Reading the binding surface of an ankyrin-repeat protein from Bruchini, one round of mutations at a time

The surface covered by this binder lies near the C-terminal end of the target chain. It is mostly greasy, with many phenylalanines, and is carried almost entirely on helices, with lysines and an arginine set among the nonpolar side chains. The target is an ANK_REP_REGION domain-containing protein from Bruchini, and the sequence used may be one domain of it. Ankyrin repeats are small helical modules that often serve as platforms for binding other proteins.

Target sequence: MATFTPHTEKGRKELKETYFSAVNQGNLHLVTECLRRGQDPNSILDDSAALHIAAEKGDIGLGYILTADERTNVDIRMPSNRRTPLMLATQNERREFVQFLIKRGADSNCSAHNGYTALHIAVKIKCFGIVYDLVNSGANVRLFLTSFFQVFLTKIFS

The binder is a minibinder of 85 residues, and the account begins from this parent sequence.

Starting binder sequence: MDREEIKDLLEPFIIVADVLIEREERKRKPNPVIIRRLELLKKAMKKLADDDESDIKEIIKKIIKAGKKLQELLDEIEEEKKKEE

The two are predicted to dock like this:
Amino acid sequence: MATFTPHTEKGRKELKETYFSAVNQGNLHLVTECLRRGQDPNSILDDSAALHIAAEKGDIGLGYILTADERTNVDIRMPSNRRTPLMLATQNERREFVQFLIKRGADSNCSAHNGYTALHIAVKIKCFGIVYDLVNSGANVRLFLTSFFQVFLTKIFS
Amino acid sequence: MDREEIKDLLEPFIIVADVLIEREERKRKPNPVIIRRLELLKKAMKKLADDDESDIKEIIKKIIKAGKKLQELLDEIEEEKKKEE
Repeated sequence: MATFTPHTEKGRKELKETYFSAVNQGNLHLVTECLRRGQDPNSILDDSAALHIAAEKGDIGLGYILTADERTNVDIRMPSNRRTPLMLATQNERREFVQFLIKRGADSNCSAHNGYTALHIAVKIKCFGIVYDLVNSGANVRLFLTSFFQVFLTKIFS
Repeated sequence: MDREEIKDLLEPFIIVADVLIEREERKRKPNPVIIRRLELLKKAMKKLADDDESDIKEIIKKIIKAGKKLQELLDEIEEEKKKEE
């Protein structure tokens, strides 16, 4: 236990820096090693957790390694805007990563700071395949349609 | 509100209708009544999106009616899904 986890603040900081360097490089072996040494997979650096970075890039291998760690919050939110990995994968049209996250139990109904869910993002960018995947995973289609209908009514009567 | 804004507001509904049609078609026991109703609603929404001749107020009334019909159809689809469980 002590030999795997740094016991000083300096050591923990260095492990985190190594971890995020490895995440950004796609160095799956080093990411795995950092997690084994006790690195918290839910750590945030520059507004992102590792799973956000994997989702943005569509890096399935990194996604697999991160979500295999039981501590990983699949729905971890970016501090600035509360976006989840599912929203980032959707925005960047990473359909395979969207499907991967759904299989790992991602909540397709999480909303960002602006109230948008992954389904709102998918429809806005007109990505039919991701819309299909989200609807099949239980995204709230009724609520989504109601929100668009309310925007429509507001424009008409404003 | 201009006609381009109407097209932009209707497109999300059309996309969702298309997705629901594909999902129903891929079911073990597709319900052809649900598929036909979704297709008719999609066609009506496309017609409204492309309508350059009608009065805007009449288009708006039809959009409200179509939106209500889609929500009712979603309720029926959800009820049928529960029966299959």

No binding was measured here: the structures are predictions, and each verdict on binding was derived from how the predicted interface scored.

In the starting model, two binder helices do most of the work. Along helix 1, Leu9, Pro12, Phe13, Val16 and Val19 face the target's greasy residues, from Phe152 at one end to Val135 at the other, while Glu11 pairs with the target's Lys126. From helix 3, Ile60, Ile63 and Ile64 reach the target's Phe149, Phe152, Leu153 and Ile156, and Leu74 and Asp75 meet Val141, Leu145 and Arg142. Each round below changed one or two binder residues and was compared with the parent sequence of that moment. A mutant replaced the parent only if it was predicted to bind better.

Round 1 combined M1Y, in the loop at the start of the binder, with L20V in helix 1. The double mutant was expected to be a much weaker binder, so the parent sequence stayed. Met1 had rested on the target's Phe152, Lys155 and Ile156, whereas Leu20 had only a marginal contact with Val135. The mutant complex was not modelled confidently, so its new contacts cannot be read. Tyrosine is bulkier and more rigid than methionine and may have fitted poorly, but the two changes were not separated.

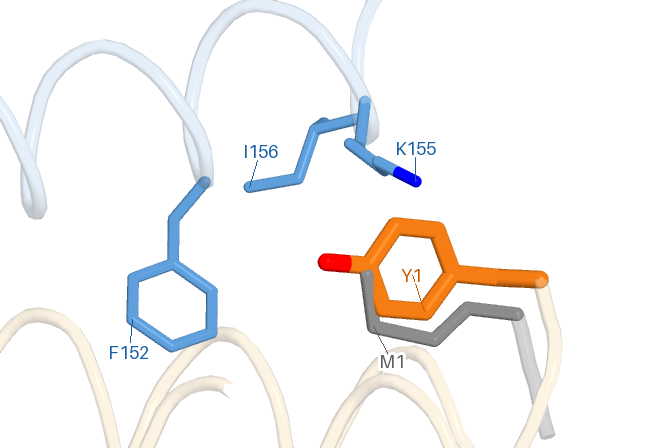
M1Y in the binder's opening loop, near the target's Phe152, Lys155 and Ile156, with the old side chain in gray, the new one in orange and the target in blue. In every panel, a dashed line is a polar contact in that particular model; the text goes by what most predictions agree on, which may be fewer bonds.

Round 2 paired E22M with R23K, neighbors toward the far end of helix 1. Binding was predicted to be about unchanged, and the parent sequence was kept. Met22 touched the target's Phe128 and Tyr132 just as Glu22 had. Lys23 kept only light contact with Tyr132, Val135 and Asn136, where Arg23 had lain firmly against the last two. The charge at position 22 seems to matter little here, perhaps because its listed neighbors are aromatic rather than charged.

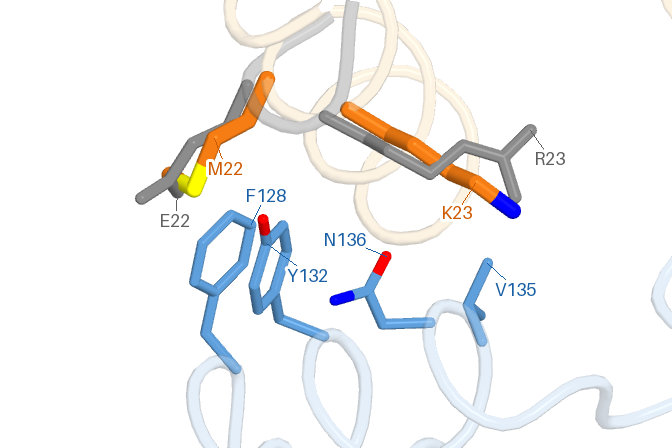
E22M and R23K on helix 1, beside the target's Phe128, Tyr132, Val135 and Asn136.

In round 3 the mutations were V19F and R23Y, one helical turn apart on helix 1. Together they were expected to give a weaker binder than the parent sequence, which went forward unchanged. Val19 had sat among four target residues, Phe128, Val131, Tyr132 and Val135, and Arg23 had covered Val135 and Asn136. No trustworthy placement was predicted for either new side chain. Two large aromatic rings may be too much bulk for this stretch, though the pair leaves open which one did the harm.

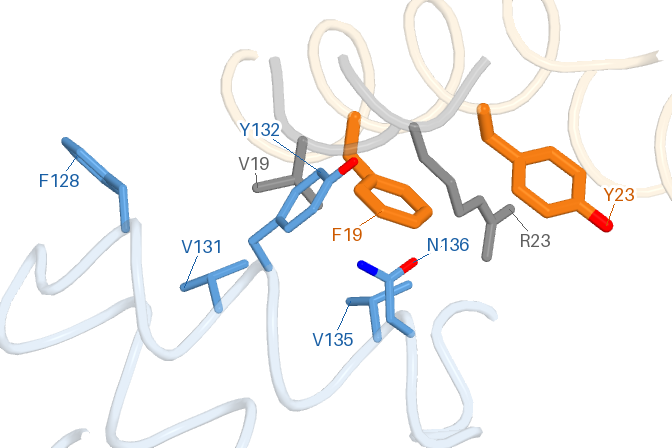
V19F and R23Y on helix 1, with the target's Phe128, Val131, Tyr132, Val135 and Asn136.

Round 4 made a single mutation, I60A, in helix 3. Its predicted binding was level with that of the parent sequence, which remained in place. Ala60 still touched the target's Phe152 and Ile156, as Ile60 had. Nearby, the binder's Ile64 shifted its contact from Phe149 to Phe152. The smaller side chain was apparently enough to maintain a nonpolar contact at this spot.

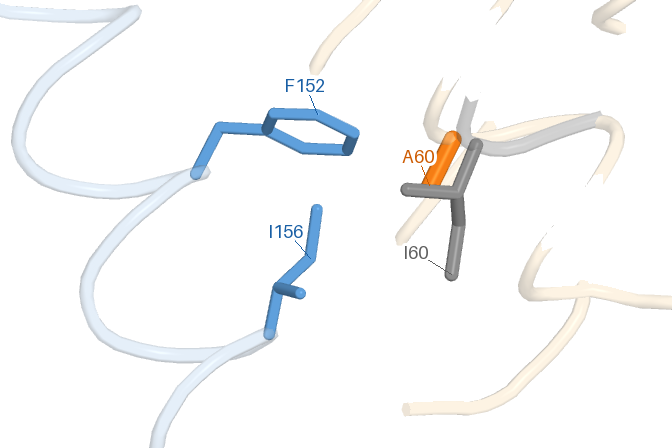
I60A on helix 3, next to the target's Phe152 and Ile156.

Round 5 joined V19M on helix 1 to L74Y on helix 3. This mutant, too, was expected to be a weaker binder, and the parent sequence was retained. Val19 had the four-residue contact described above, and Leu74 had rested on the target's Val141 and Leu145. The model gave no dependable view of Met19 or Tyr74. Both replacements are larger than the originals, so crowding is a possible cause, but neither was tested alone in this round.

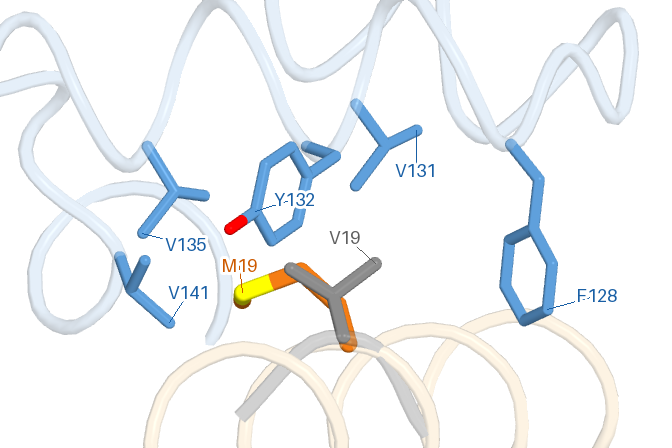
V19M on helix 1, near the target's Phe128, Val131, Tyr132, Val135 and Val141.

Round 6 brought together P12L and E22S, both on helix 1. A much weaker binder was the prediction, and the parent sequence stayed. Pro12 had touched the target's Val123 and Phe148, and Glu22 had touched Phe128 and Tyr132. With the mutant complex poorly resolved, there are no reliable new contacts to compare. Leucine is greasy and so is much of its surroundings, so polarity alone does not explain the result.

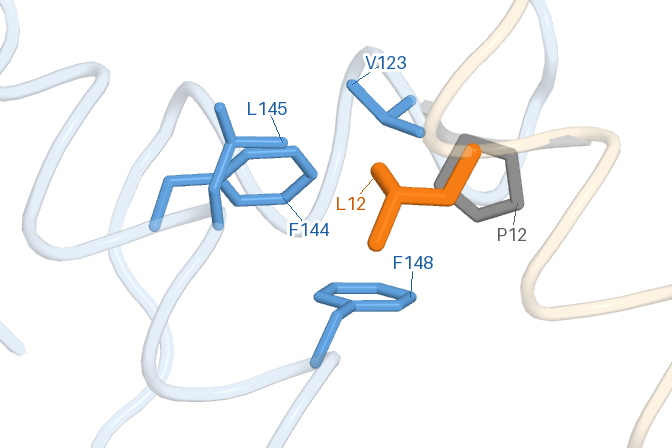
P12L on helix 1, laid onto the earlier design's pose, with the target's Val123, Phe144, Leu145 and Phe148.

Round 7 tested I64Q in helix 3. The mutant was predicted to bind about as well as the parent sequence, which was not replaced. Ile64 had touched the target's Phe149 and Leu153; Gln64 kept the first and lost the second. A polar side chain is a less natural partner for leucine, yet the computed cost was negligible, which suggests that this position contributes modestly.

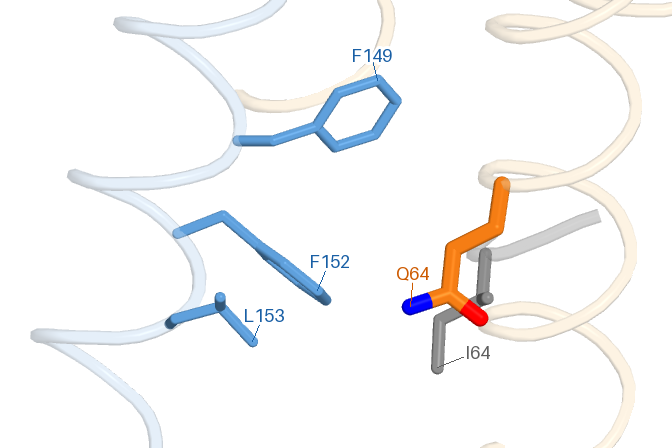
I64Q on helix 3, facing the target's Phe149, Phe152 and Leu153.

Round 8 consisted of E11D on helix 1. Predicted affinity was essentially the same, and the parent sequence carried on. Glu11 had both packed against the target's Lys126 and formed a salt bridge with it. The shorter Asp11 gave up the packing but preserved the salt bridge. Keeping the negative charge opposite the lysine may be why so little changed.

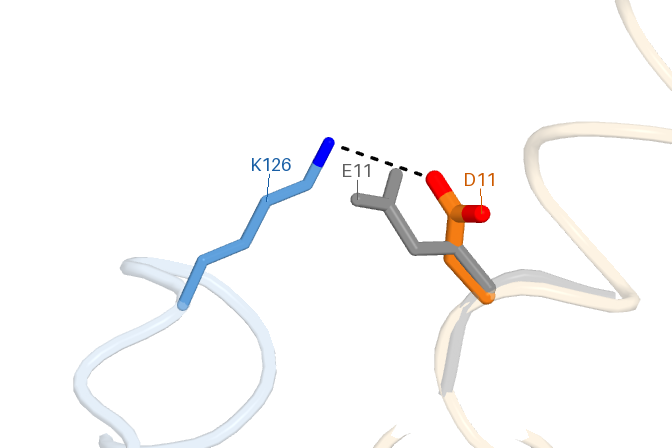
E11D on helix 1, opposite the target's Lys126.

Round 9 coupled I15V with D18S, again on helix 1. Relative to the parent sequence, which was kept, the double mutant was expected to be a weaker binder. Ile15 had lain against the target's Lys126 and Val131, and Asp18 against Phe128. Neither replacement was placed with confidence. Valine is smaller than isoleucine and may fill its site less well, but the contacts cannot confirm this or divide the effect between the two.

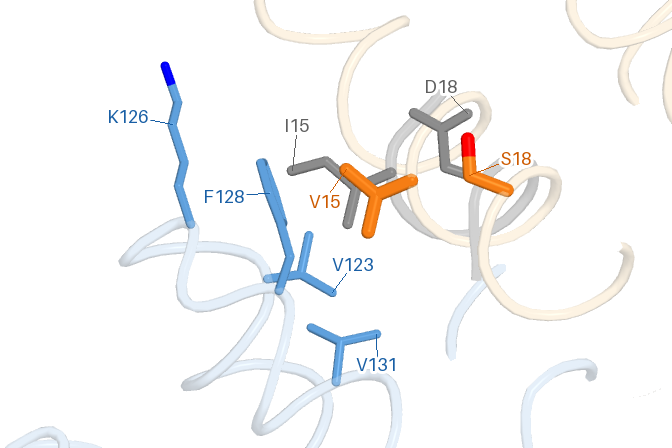
I15V and D18S on helix 1, with the target's Val123, Lys126, Phe128 and Val131.

Round 10 returned to position 12 with P12L, this time alongside E22M. The outcome was a predicted binder much weaker than the parent sequence, which was left as it was. Pro12's contacts with the target's Val123 and Phe148 again had no readable counterpart in the mutant. E22M had appeared in round 2 without a noticeable penalty, so suspicion falls on P12L, although the two could also act together.

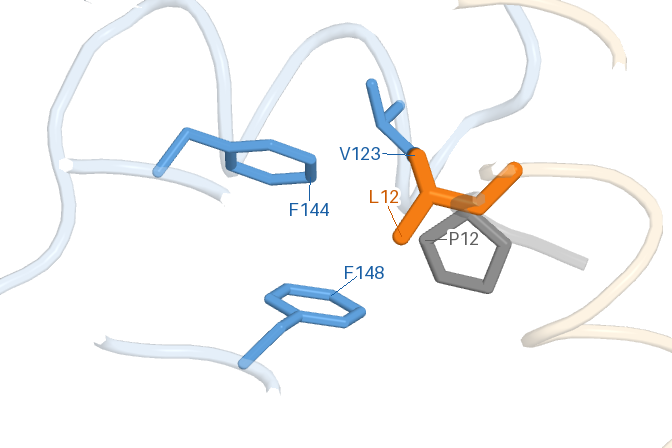
P12L on helix 1, near the target's Val123, Phe144 and Phe148.

Round 11 was the single mutation L74R on helix 3. It was expected to be a much weaker binder, and the parent sequence held its place. Leu74 had touched the target's Val141 and Leu145, and Arg74 had no confident placement. With no second mutation, the loss belongs to this one. The likely reason is charge: arginine is ill suited to a greasy contact, and the target's own Arg142 is close by to repel it.

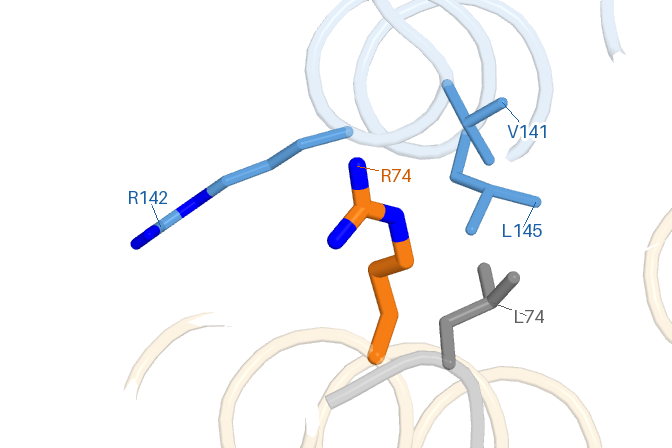
L74R on helix 3, near the target's Val141, Arg142 and Leu145.

Round 12 put M1I in the opening loop together with R26I near the end of helix 1. Weaker binding was predicted for the pair, so the parent sequence continued. Met1 had rested on the target's Phe152, Lys155 and Ile156, and Arg26 on Tyr132. The new contacts were not reliably modelled. Isoleucine is as greasy as methionine but less flexible, which may matter at position 1; the loss of Arg26 could equally be to blame.

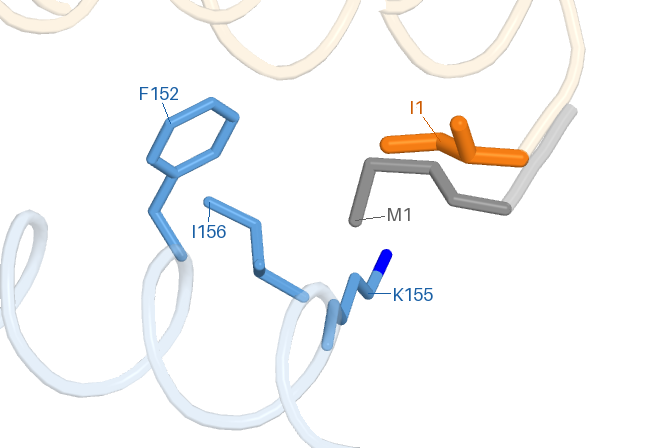
M1I in the binder's opening loop, with the target's Phe152, Lys155 and Ile156.

Round 13 united P12A on helix 1 with I63F on helix 3. The double mutant was predicted to bind about equally well, and the parent sequence was kept. Ala12 still touched the target's Phe148 but no longer Val123. Phe63 held Phe152 and added Phe149, while the binder's Glu11 lost its packing on Lys126. Contacts gained in one place and lost in another may have balanced out.

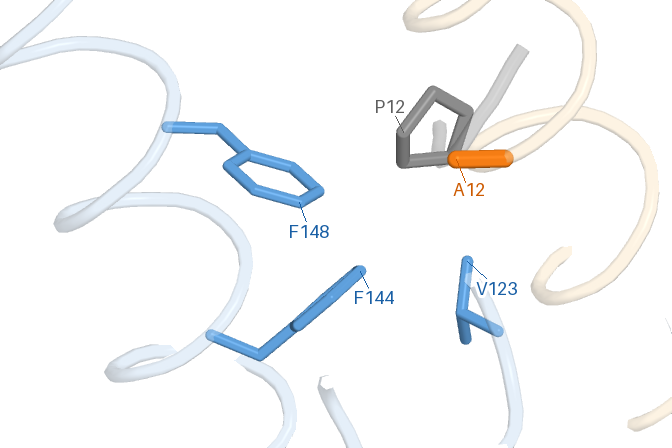
P12A on helix 1, near the target's Val123, Phe144 and Phe148.

Round 14 contained L9F and R23T, at opposite ends of helix 1's contact face. The double mutant was expected to be a stronger binder and became the new parent sequence. Leu9 had touched only the target's Phe152, whereas Phe9 reached Phe148, Phe149 and Phe152. Thr23 gave up Val135 but kept Asn136, now with a hydrogen bond. A large aromatic side chain suits a cluster of phenylalanines, though the share owed to each mutation is unknown.

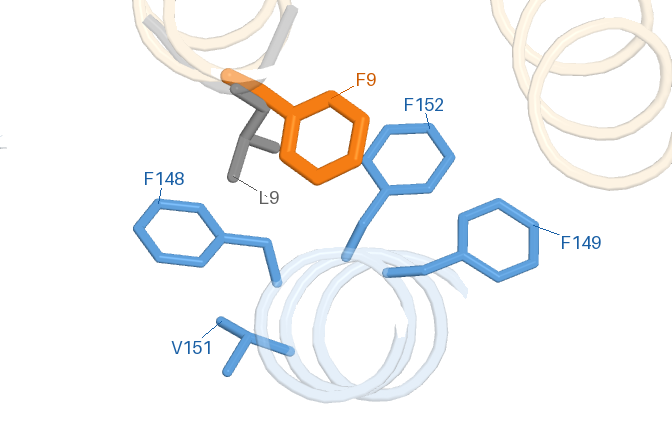
L9F on helix 1, among the target's Phe148, Phe149, Val151 and Phe152.

Round 15 added D18S on helix 1 and Q71F on helix 3 to that new parent. The result was again expected to be a stronger binder, and it took over as the parent sequence. Ser18 kept Asp18's contact with the target's Phe128. Gln71 had only grazed Arg142 and Thr146, while Phe71 lay against both and also against Leu145 and Phe149. The binder's Glu78 gained a salt bridge with Arg142. The added greasy area at position 71 is a plausible source of the gain, but it was not tested separately.

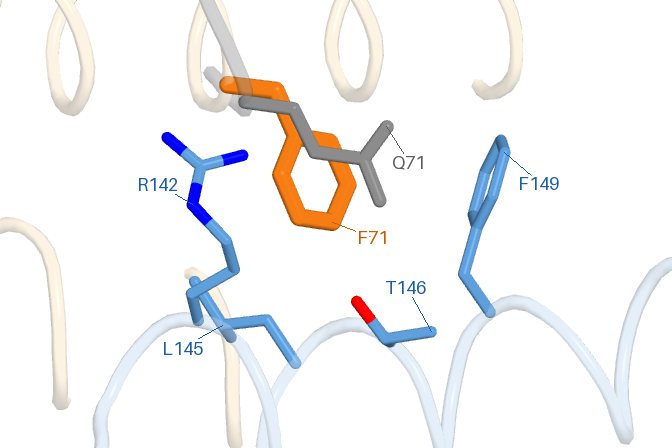
Q71F on helix 3, beside the target's Arg142, Leu145, Thr146 and Phe149.

Round 16 tried V19F by itself on helix 1. It was expected to be a much weaker binder, so the round 15 sequence remained the parent. Of the four target residues Val19 had touched, Phe19 kept only Val135. The binder's Ser18 and Glu22 both lost Phe128, and Thr23 lost its hydrogen bond to Asn136. Phenylalanine is probably too large here, disturbing its neighbors as well as its own contacts.

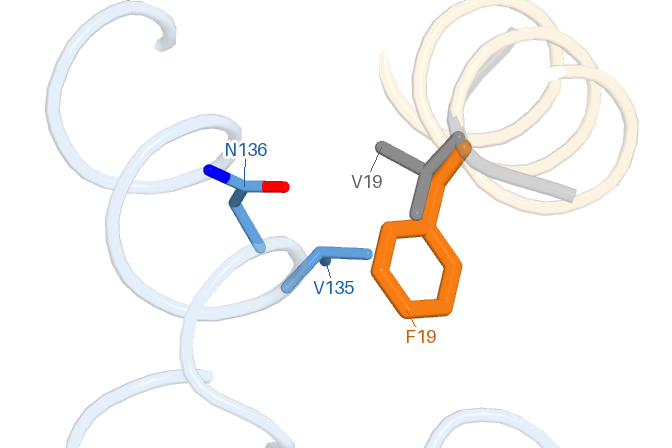
V19F on helix 1, with the old binder laid onto the new pose and the target's Val135 and Asn136 shown.

Round 17 introduced P12Q on helix 1. The mutant was expected to be a much stronger binder and became the parent sequence. Pro12 had touched the target's Val123, Phe144 and Phe148; Gln12 kept Val123 and Phe148 and added Lys124 and Lys126. Elsewhere, the binder's Asp8 formed a salt bridge with Lys126, and Met1 regained Lys155, while Phe13 and Val16 lost Leu145 and Ile64 lost Phe149. Glutamine's polar end may suit the lysines while its carbon chain still meets the greasy residues.

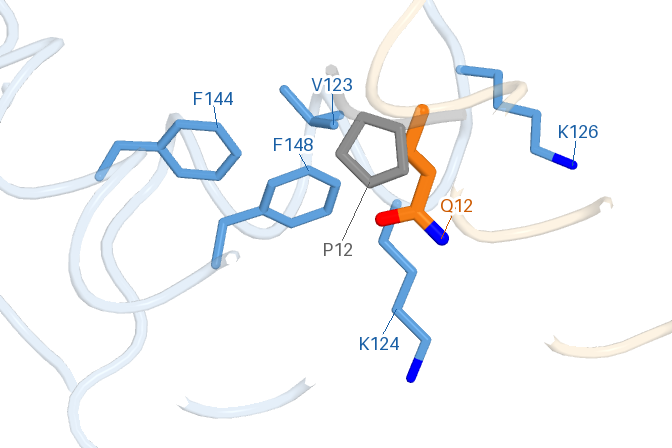
P12Q on helix 1, with the target's Val123, Lys124, Lys126, Phe144 and Phe148.

Round 18 set E11Q and E22D together on helix 1. This pair was expected to be a weaker binder than the parent sequence, which stood. Gln11 still touched the target's Lys126 and hydrogen bonded to it, but the salt bridge was gone. Asp22 kept both Phe128 and Tyr132, and the binder's Arg26 gained Tyr132. Loss of the negative charge at position 11 is the likelier cause, although E22D was not tested alone.

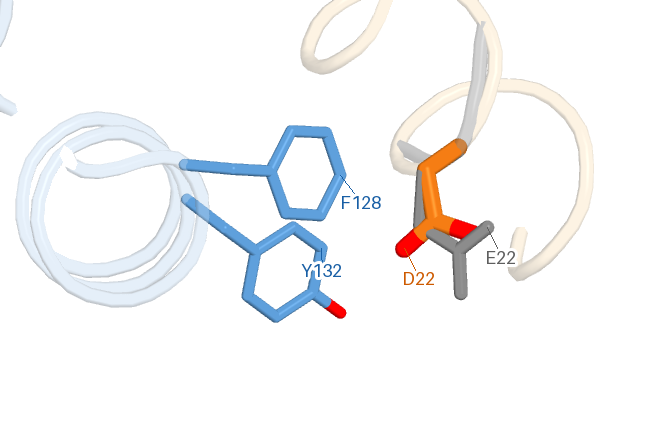
E22D on helix 1, near the target's Phe128 and Tyr132.

The best design overall is therefore the round 17 sequence, which carries L9F, P12Q, D18S, R23T and Q71F. It is predicted to bind much more strongly than the starting design, and its interface is modelled with confidence.

Final binder sequence: MDREEIKDFLEQFIIVASVLIETEERKRKPNPVIIRRLELLKKAMKKLADDDESDIKEIIKKIIKAGKKLFELLDEIEEEKKKEE

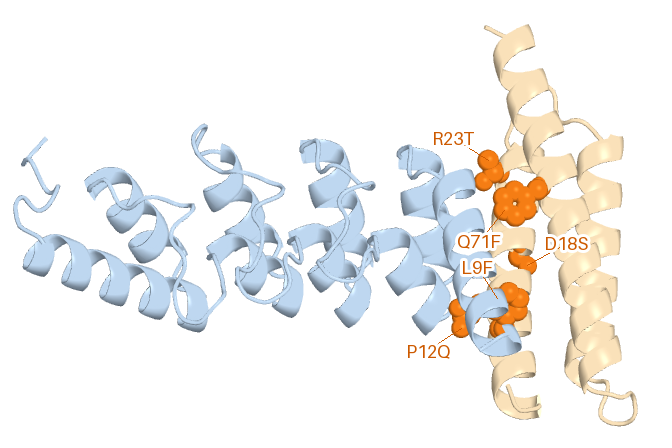
The whole final complex, with the target in pale blue, the binder in pale orange and the side chains that differ from the start shown as orange spheres.

What does this target want from a binder? The predictions favor a greasy face on helix 1, flanked by well-placed charge. Position 9 appears to suit a large aromatic side chain, which can meet the target's Phe148, Phe149 and Phe152, although L9F was only seen together with R23T. Position 19 wants a compact nonpolar residue: phenylalanine failed there alone and in a pair, and methionine fared poorly in a pair.

Position 12 lies where greasy residues meet lysines. Glutamine, tested alone, was strongly favored; alanine was neutral in a pair, and leucine did badly in two pairs. Position 11 should stay negative to face the target's Lys126, since aspartate was tolerated, while glutamine came with a loss in a pair.

On helix 3, the predictions favor a nonpolar residue at 74, where arginine was clearly harmful, and probably an aromatic one at 71. Asp75 and Glu78 then offer negative charge to the target's Arg142. Positions 60 and 64 look forgiving, since alanine and glutamine there cost little.

Some positions remain uncertain. Methionine is the safest choice at position 1, because both replacements came with losses, but each had a partner mutation. D18S appeared once in a weaker pair and once in a stronger one, so its own effect is unclear. The main things to avoid are extra bulk at 19, positive charge at 74 and the loss of negative charge opposite Lys126.